# Reshaping a minibinder against a Lactobacillaceae molecular chaperone

W108, the only tryptophan in the target sequence, lay in a largely helical site on a molecular chaperone from Lactobacillaceae. Elsewhere in the site, the target's nonpolar I32, L35 and L42 were interspersed with its charged K36, D38 and K39. An 89-residue minibinder met this surface mainly through its helices 3 and 4.

Every structure and binding outcome here was a prediction, with no experimental measurement behind it.

Target sequence: MKINISQLGLKKKSVDIKNTVKVVNQATKLQILMLKMDKLQLDANSDPLDVMEKSQDATDAMTEFIQRVLKLSESDMDKVADNVTMEELSNFVGYVLARIQGLTEEQWQDTLKENEDEEDPKK

Starting binder: MKEKLRKLVKALKENDQEEFKKEFKKLKSEYKGNDPDMEEKFELVMDMAEKLNKAEDPEFKKYMIKRLRFLLLLLIVQVEKYKEEQANN

Structure prediction before any mutation:
């Protein structure tokens, strides 16, 4: 399937990936790790060291995931680090995960439109 | 899929724990599988929603609702994909 990577600010604008069992398993593990990190942030009793460690783990996992699945070079990842914020990286990872889990490009674009409508004057 | 997500996110924004639980249990009940990763996701999302309801910082809460919306979207997609696979069998 074709993944749009134009958000990363690279010369390449799309990458073809095969949604193999390995890719799906990697996406599932990352999704669970992100859930655990988010849960830890929400828990008022969390040990700050645990939060820092889990947050770093999530950041490293996101970076490794997109590099591995999209087959990006170290040079590409250096450019990504220059072009995107952590929030933008997290949003892009979200897009890739949604596509791997079965969302089409059109369905993803529809979710972006719904999110904008909900956040702003319609509230 | 859009309607389920809208109801769940609205319940989160309104701090309506009972409505969130109701809608989330309906989603969970549509999944008849036994994948432990899916069960873990359901548990994590429910726990996060409960903790989010207690959060007091409006900016942090707004940020976490965005993150939870995405995680709910993924979970809904996975349940819908499961249901499609069952319907084809």
């Amino acid at each position: 399937m074709k993944i749009n990577i134009s958000q990363l600010g690279l010369k390449k604008k799309s990458v073809d990936i095969k949604n193999t069992v390995k890719v799906v398993n990697q996406a599932t593990k990352l999704q669970i790790l992100m859930l655990k990190m988010d849960k830890l942030q929400l828990d008022a009793n969390s040990d700050p060291l645990d939060v820092m460690e889990k947050s770093q783990d999530a950041t490293d996992a996101m970076t490794e995931f997109i590099q591995r699945v999209l087959k990006l070079s170290e040079s590409d990842m250096d450019k990504v680090a220059d072009n995107v914020t952590m929030e933008e990286l997290s949003n892009f990872v979200g897009y890739v995960l949604a596509r791997i889990q079965g969302l089409t490009e059109e369905q993803w674009q529809d979710t972006l439109k719904e999110n904008e409508d909900e956040e702003d004057p319609k509230k | 899929m859009k309607e389920k997500l809208r109801k769940l996110v609205k319940a989160l924004k309104e701090n309506d724990q009972e409505e969130f639980k109701k809608e989330f249990k309906k989603l969970k009940s549509e999944y008849k599988g036994n994948d432990p990763d899916m069960e873990e996701k359901f548990e994590l999302v429910m726990d996060m929603a409960e903790k989010l309801n207690k959060a007091e910082d409006p900016e942090f809460k707004k940020y976490m609702i965005k993150r939870l919306r995405f995680l709910l979207l993924l979970l809904i997609v996975q349940v819908e994909k499961y249901k499609e696979e069952q319907a084809n069998n």

Each variant was built on the baseline, the best design up to that point. Residues belong to the binder unless marked as the target's.

## 1. K66H/R69E/F70Y

In helix 4, K66 paired with target E119, R69 hydrogen-bonded to the backbone of target T111, and F70 lay against target G94, L97 and W108. This form was predicted to grip about as tightly, so the baseline stayed. H66 and E69 largely let go, while Y70 kept only target W108. New contacts elsewhere may have compensated.

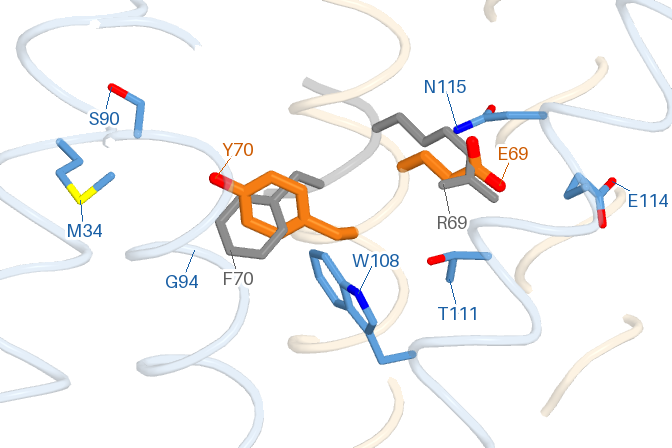
F70Y and R69E near target G94, W108 and T111, with old side chains gray, new ones orange and target residues blue. Only one of the repeated predictions is pictured each time, with dashes for its possible hydrogen bonds; the discussion ignores those that don't recur across predictions.

## 2. L71I

L71, in helix 4, rested on target L35. Following L71I, the binder was predicted to bind more strongly, and it became the baseline. Isoleucine touched the same residue, so the contacts did not explain the gain, though its different branching may have fitted better.

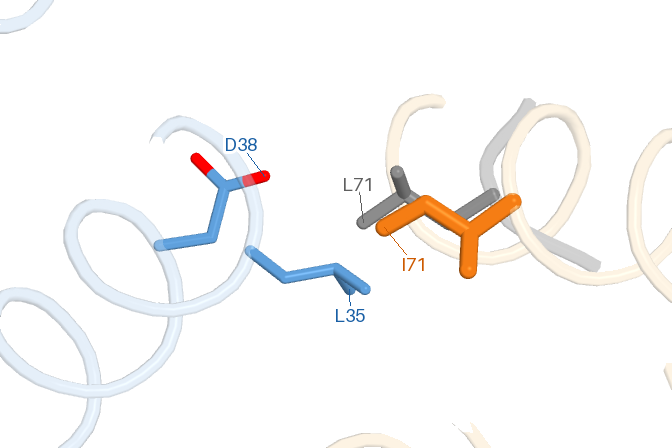
L71I beside target L35 and D38.

## 3. Y63N/L74S

In helix 4, Y63 grazed target Q41, while L74 nestled among target Q31, L97, A98 and Q101. The computed verdict was probable impairment, and the pair was dropped. N63 made no lasting contact, and S74 hydrogen-bonded to target Q101. That bond probably could not repay the lost leucine packing, although neither substitution was tested alone.

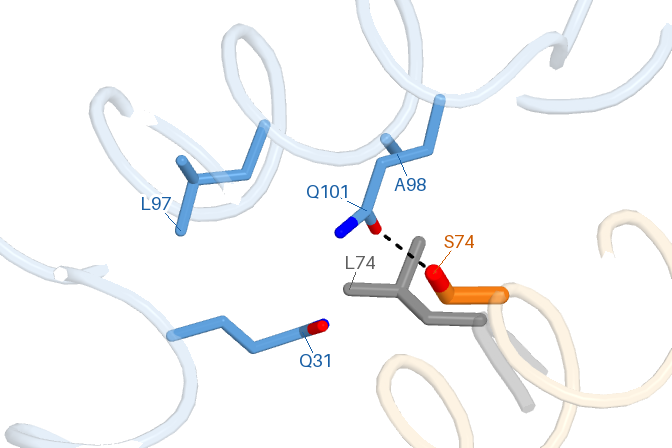
L74S among target Q31, L97, A98 and Q101.

## 4. E40D/L44F

In helix 3, E40 touched target I32 and formed a salt bridge with target K36, while L44 met target L35 and K36. What the pair produced was weaker predicted binding, so it was discarded. F44 lay against target L35 and K39, and D40 lost contact. Aspartate, one carbon shorter than glutamate, may have lacked the reach.

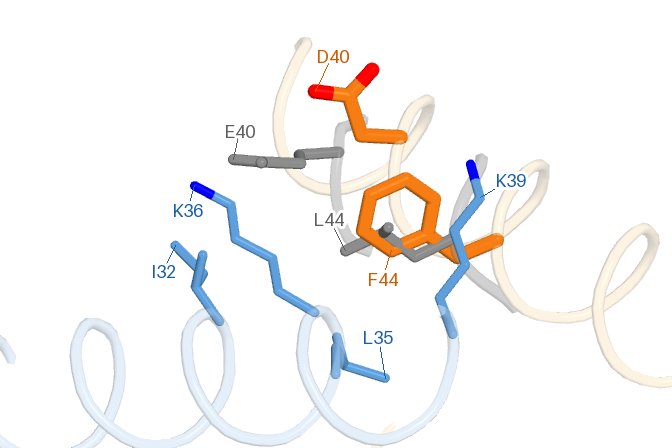
L44F and E40D near target I32, L35, K36 and K39.

## 5. K41Y/M64H

K41, in helix 3, hydrogen-bonded to target Q31 and lay across target I32 and L35. M64, in helix 4, touched target D38 and L42. In the prediction, this variant performed on par with the baseline and was not kept. Y41 retained the hydrogen bond and target L35, and H64 retained target L42, perhaps preserving enough of the original fit.

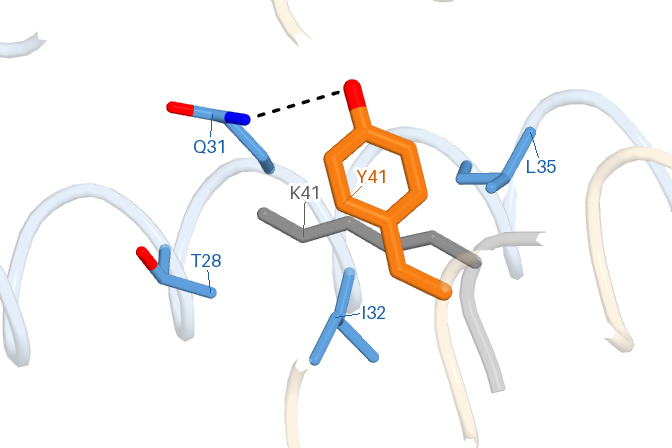
K41Y near target Q31, I32 and L35.

## 6. D37I/K51I/K66L

In helix 3, D37 touched target T28 and I32, and K51 touched target L42 and D43. K66 now had no stable partner. With these substitutions, the target was expected to find the binder a looser partner, and the baseline stood. I37 kept the same neighbors, I51 met target K39 and L42, and L66 made only glancing contact. These contacts offered no clear explanation.

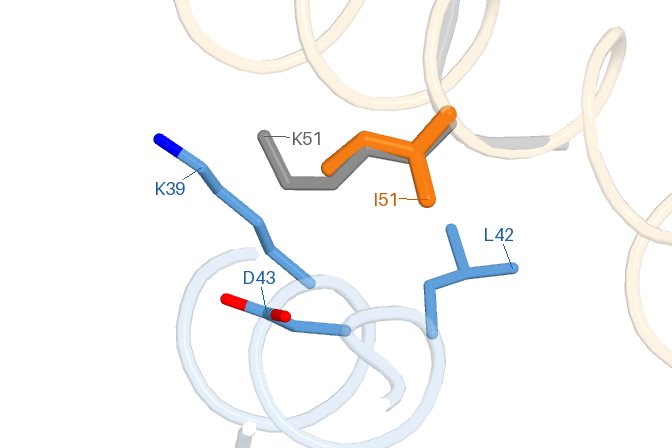
K51I near target K39, L42 and D43.

## 7. K41I

K41 still hydrogen-bonded to target Q31 and lay across target I32 and L35. The K41I form was predicted to grip more tightly and was carried forward. Isoleucine gave up the hydrogen bond but kept both nonpolar neighbors. This patch probably suited a compact hydrocarbon better than a flexible, charged lysine.

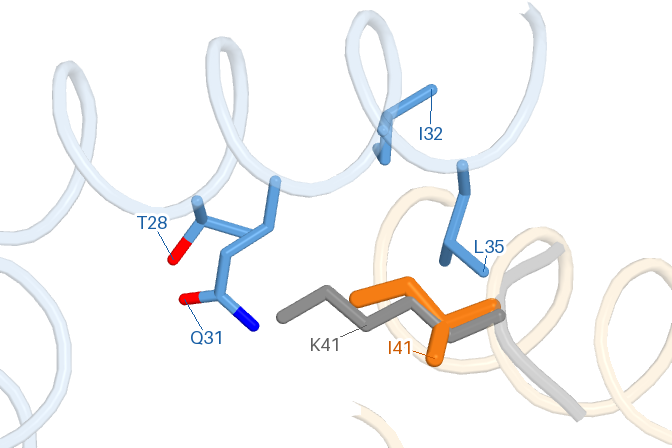
K41I near target Q31, I32 and L35.

## 8. M48N/M64F

M48, in helix 3, contacted target L35, D38, K39 and L42, while M64 touched target D38 and L42. Following both substitutions, modelled binding was stronger, giving a new baseline. N48 hydrogen-bonded to the target backbone at L35 and K39, and F64 added target Q41. Either the amide's bonds or the ring's broader surface could have helped.

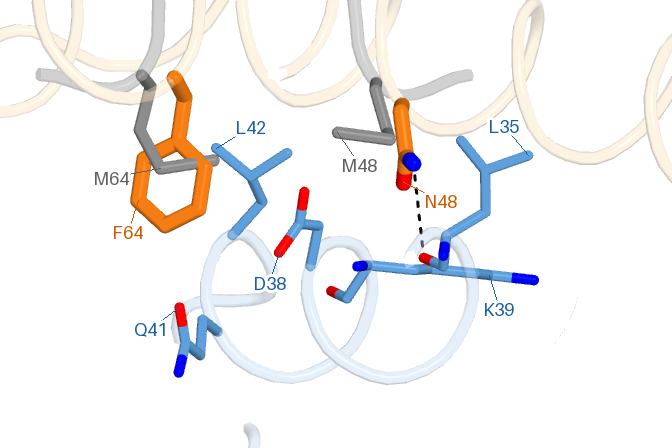
M48N and M64F near target L35, K39, Q41 and L42.

## 9. N48H

N48 held those backbone bonds and leaned on target K39 and L42. The variant performed worse than the baseline in the prediction, so asparagine stayed. Histidine touched target D38 and L42 but made neither bond, suggesting that the amide's size and geometry mattered here.

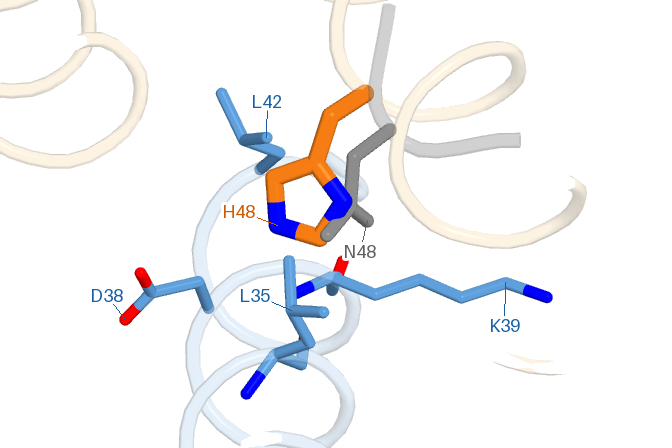
N48H near target L35, D38, K39 and L42.

## 10. D47W/R67I/L73N

D47, in helix 3, formed a salt bridge with target K39. In helix 4, R67 formed another with target D38, and L73 touched target T111. The target was expected to find this variant a far looser partner, and it was rejected. W47 and I67 stayed in contact but lost both bridges, while N73 only brushed the surface. Lost charge pairing plausibly contributed, though no substitution was isolated.

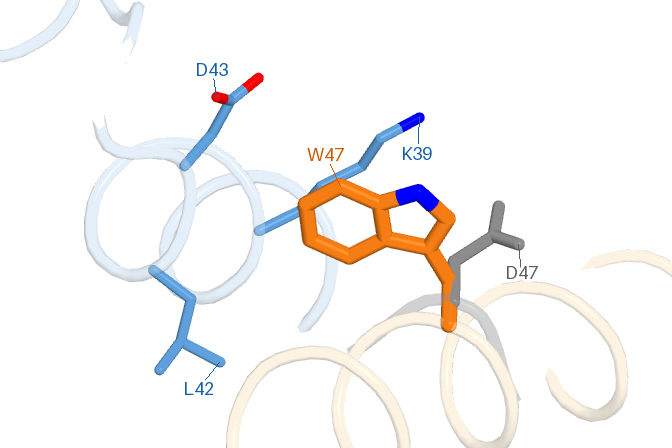
D47W near target K39, L42 and D43.

## 11. K51D/K81G

K51 lay along target K39 and L42 and paired with target D43, while K81, in helix 4, scarcely reached the target. This form was predicted to grip less tightly and was set aside. D51 paired with target K39 but lost the packing, and G81 made no contact. A shorter side chain at 51, or glycine's tendency to destabilize helices, could have been responsible.

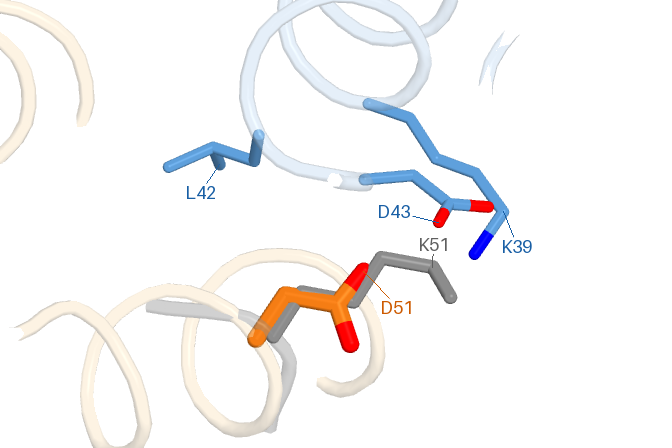
K51D near target K39, L42 and D43.

## 12. N34D

N34 sat in a loop without lasting target contact. Following N34D, the binder was predicted to bind about as strongly as before, and the baseline remained. Aspartate also found no partner, probably leaving its charge too distant to matter.

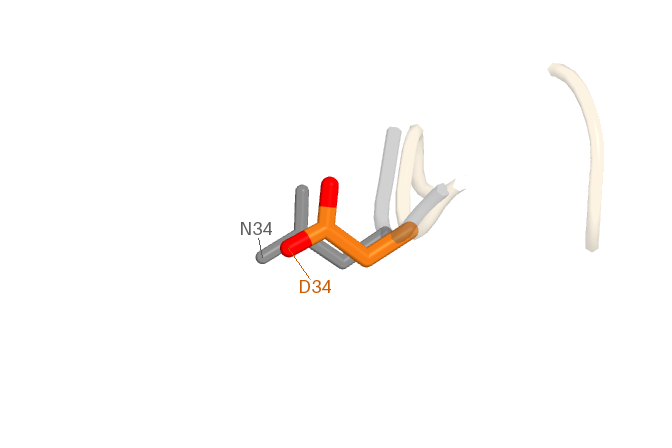
N34D, with no target residue close enough to draw.

## 13. K51L/F70L/I71M

K51 still paired with target D43, F70 touched target M34, G94, L97 and W108, and I71 met target Q31 and L35. The computed verdict was probable improvement, and all three were carried forward. L51 lay along target K39, L42 and D43 without the salt bridge, L70 kept target G94 and W108, and M71 reached target M34 and L35. Nonpolar packing may have improved overall, but the credit could not be divided.

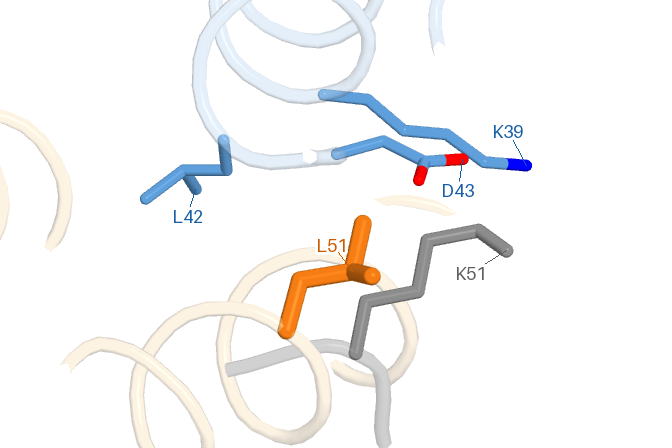
K51L near target K39, L42 and D43.

## 14. K2L

K2, in helix 1, formed a salt bridge with target D110. What K2L produced was essentially unaltered predicted binding, so lysine stayed. Leucine rested on target T111 instead, apparently an even trade.

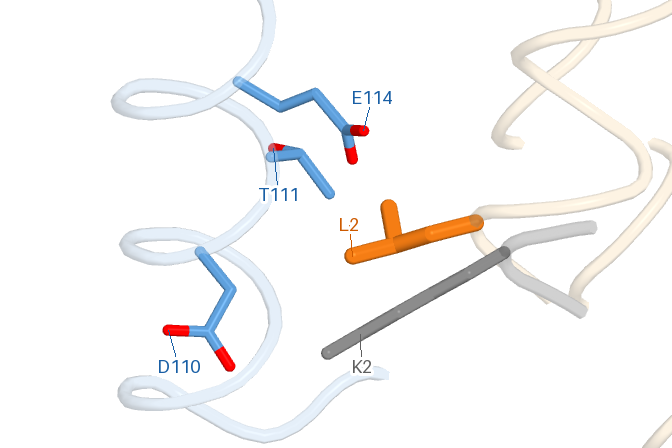
K2L near target D110, T111 and E114.

## 15. R69Y/K81L

R69 bonded to the backbone of target T111 and touched target N115, while K81 skimmed target V24 and Q101. The variant was computed to perform worse than the baseline and was dropped. Y69 reproduced arginine's contacts, and L81 still skimmed target Q101. M1 left target L103, but the cause of the decline remained unclear.

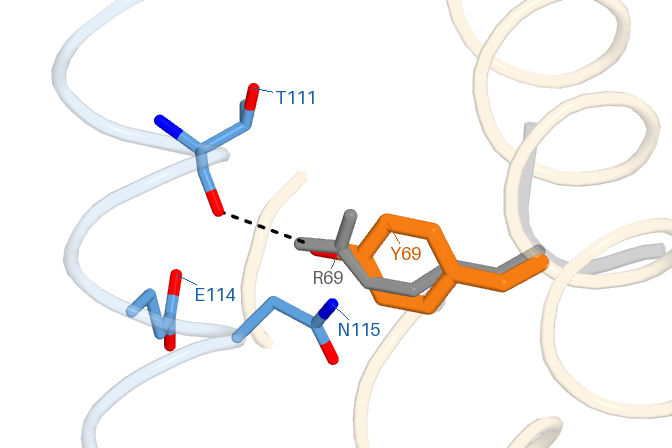
R69Y near target T111, E114 and N115.

## 16. K10R

K10, in helix 1, had no regular contact with the target. With K10R, the target was expected to find the binder much the same partner, and the baseline held. Arginine kept the charge and likewise stayed off the interface, which probably explained the result.

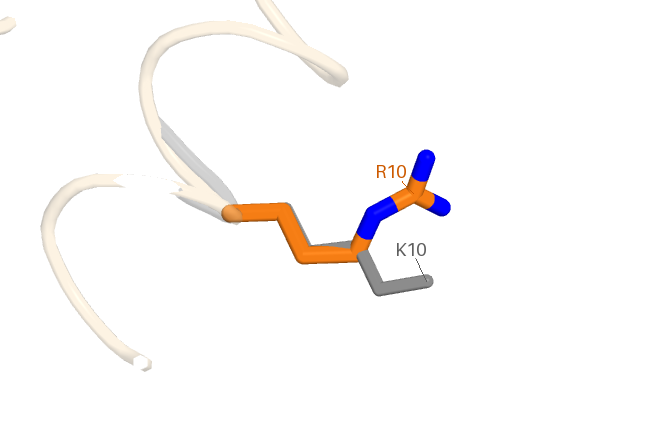
K10R, with no target residue close enough to draw.

## 17. L5H/R69G/L70M

L5, in helix 1, lacked a target partner, R69 engaged target T111 and N115, and L70 touched target G94 and W108. This form was predicted to grip about as tightly and was not adopted. M70 kept leucine's neighbors, while H5 and G69 made no lasting contact, suggesting that the backbone bond from R69 was dispensable.

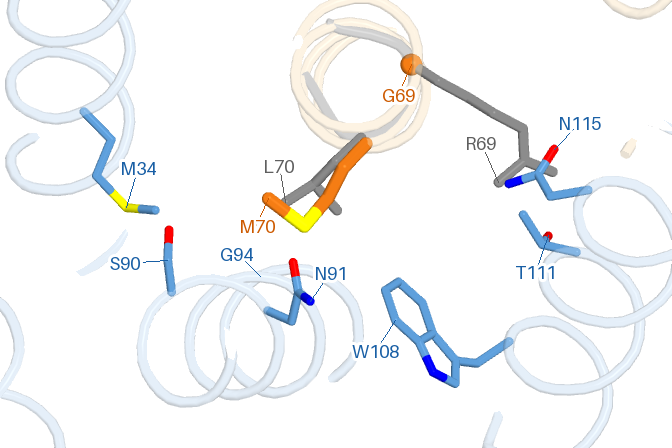
L70M and R69G near target G94, W108, T111 and N115.

## The best design and what the predictions favored

The best design was variant 13, which carried K41I/M48N/K51L/M64F/F70L/L71M relative to the start and was predicted to bind far better.

Final binder: MKEKLRKLVKALKENDQEEFKKEFKKLKSEYKGNDPDMEEIFELVMDNAELLNKAEDPEFKKYFIKRLRLMLLLLIVQVEKYKEEQANN

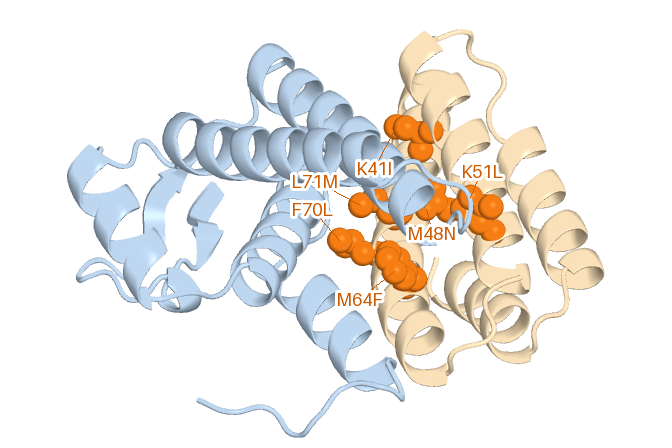
The whole final complex, with the target pale blue, the binder pale orange and side chains that differ from the start as orange spheres.

The predictions favored nonpolar side chains from helices 3 and 4 along target I32, L35 and L42. Isoleucine at 41 and at 71 each helped alone, whereas L51, F64, L70 and the later M71 arrived in successful combinations. Amid this packing, position 48 favored asparagine, whose small amide could bond to the target backbone. Position 70, facing target W108, accommodated several bulky side chains, and the substitutions at 2, 10 and 34 made little difference.

The predictions also favored keeping E40, D47 and R67 opposite target K36, K39 and D38, together with the leucines at 44, 73 and 74, although that evidence came from combined substitutions. They argued against histidine at 48 and, less directly, against breaking those salt bridges or putting small polar residues at 73 and 74.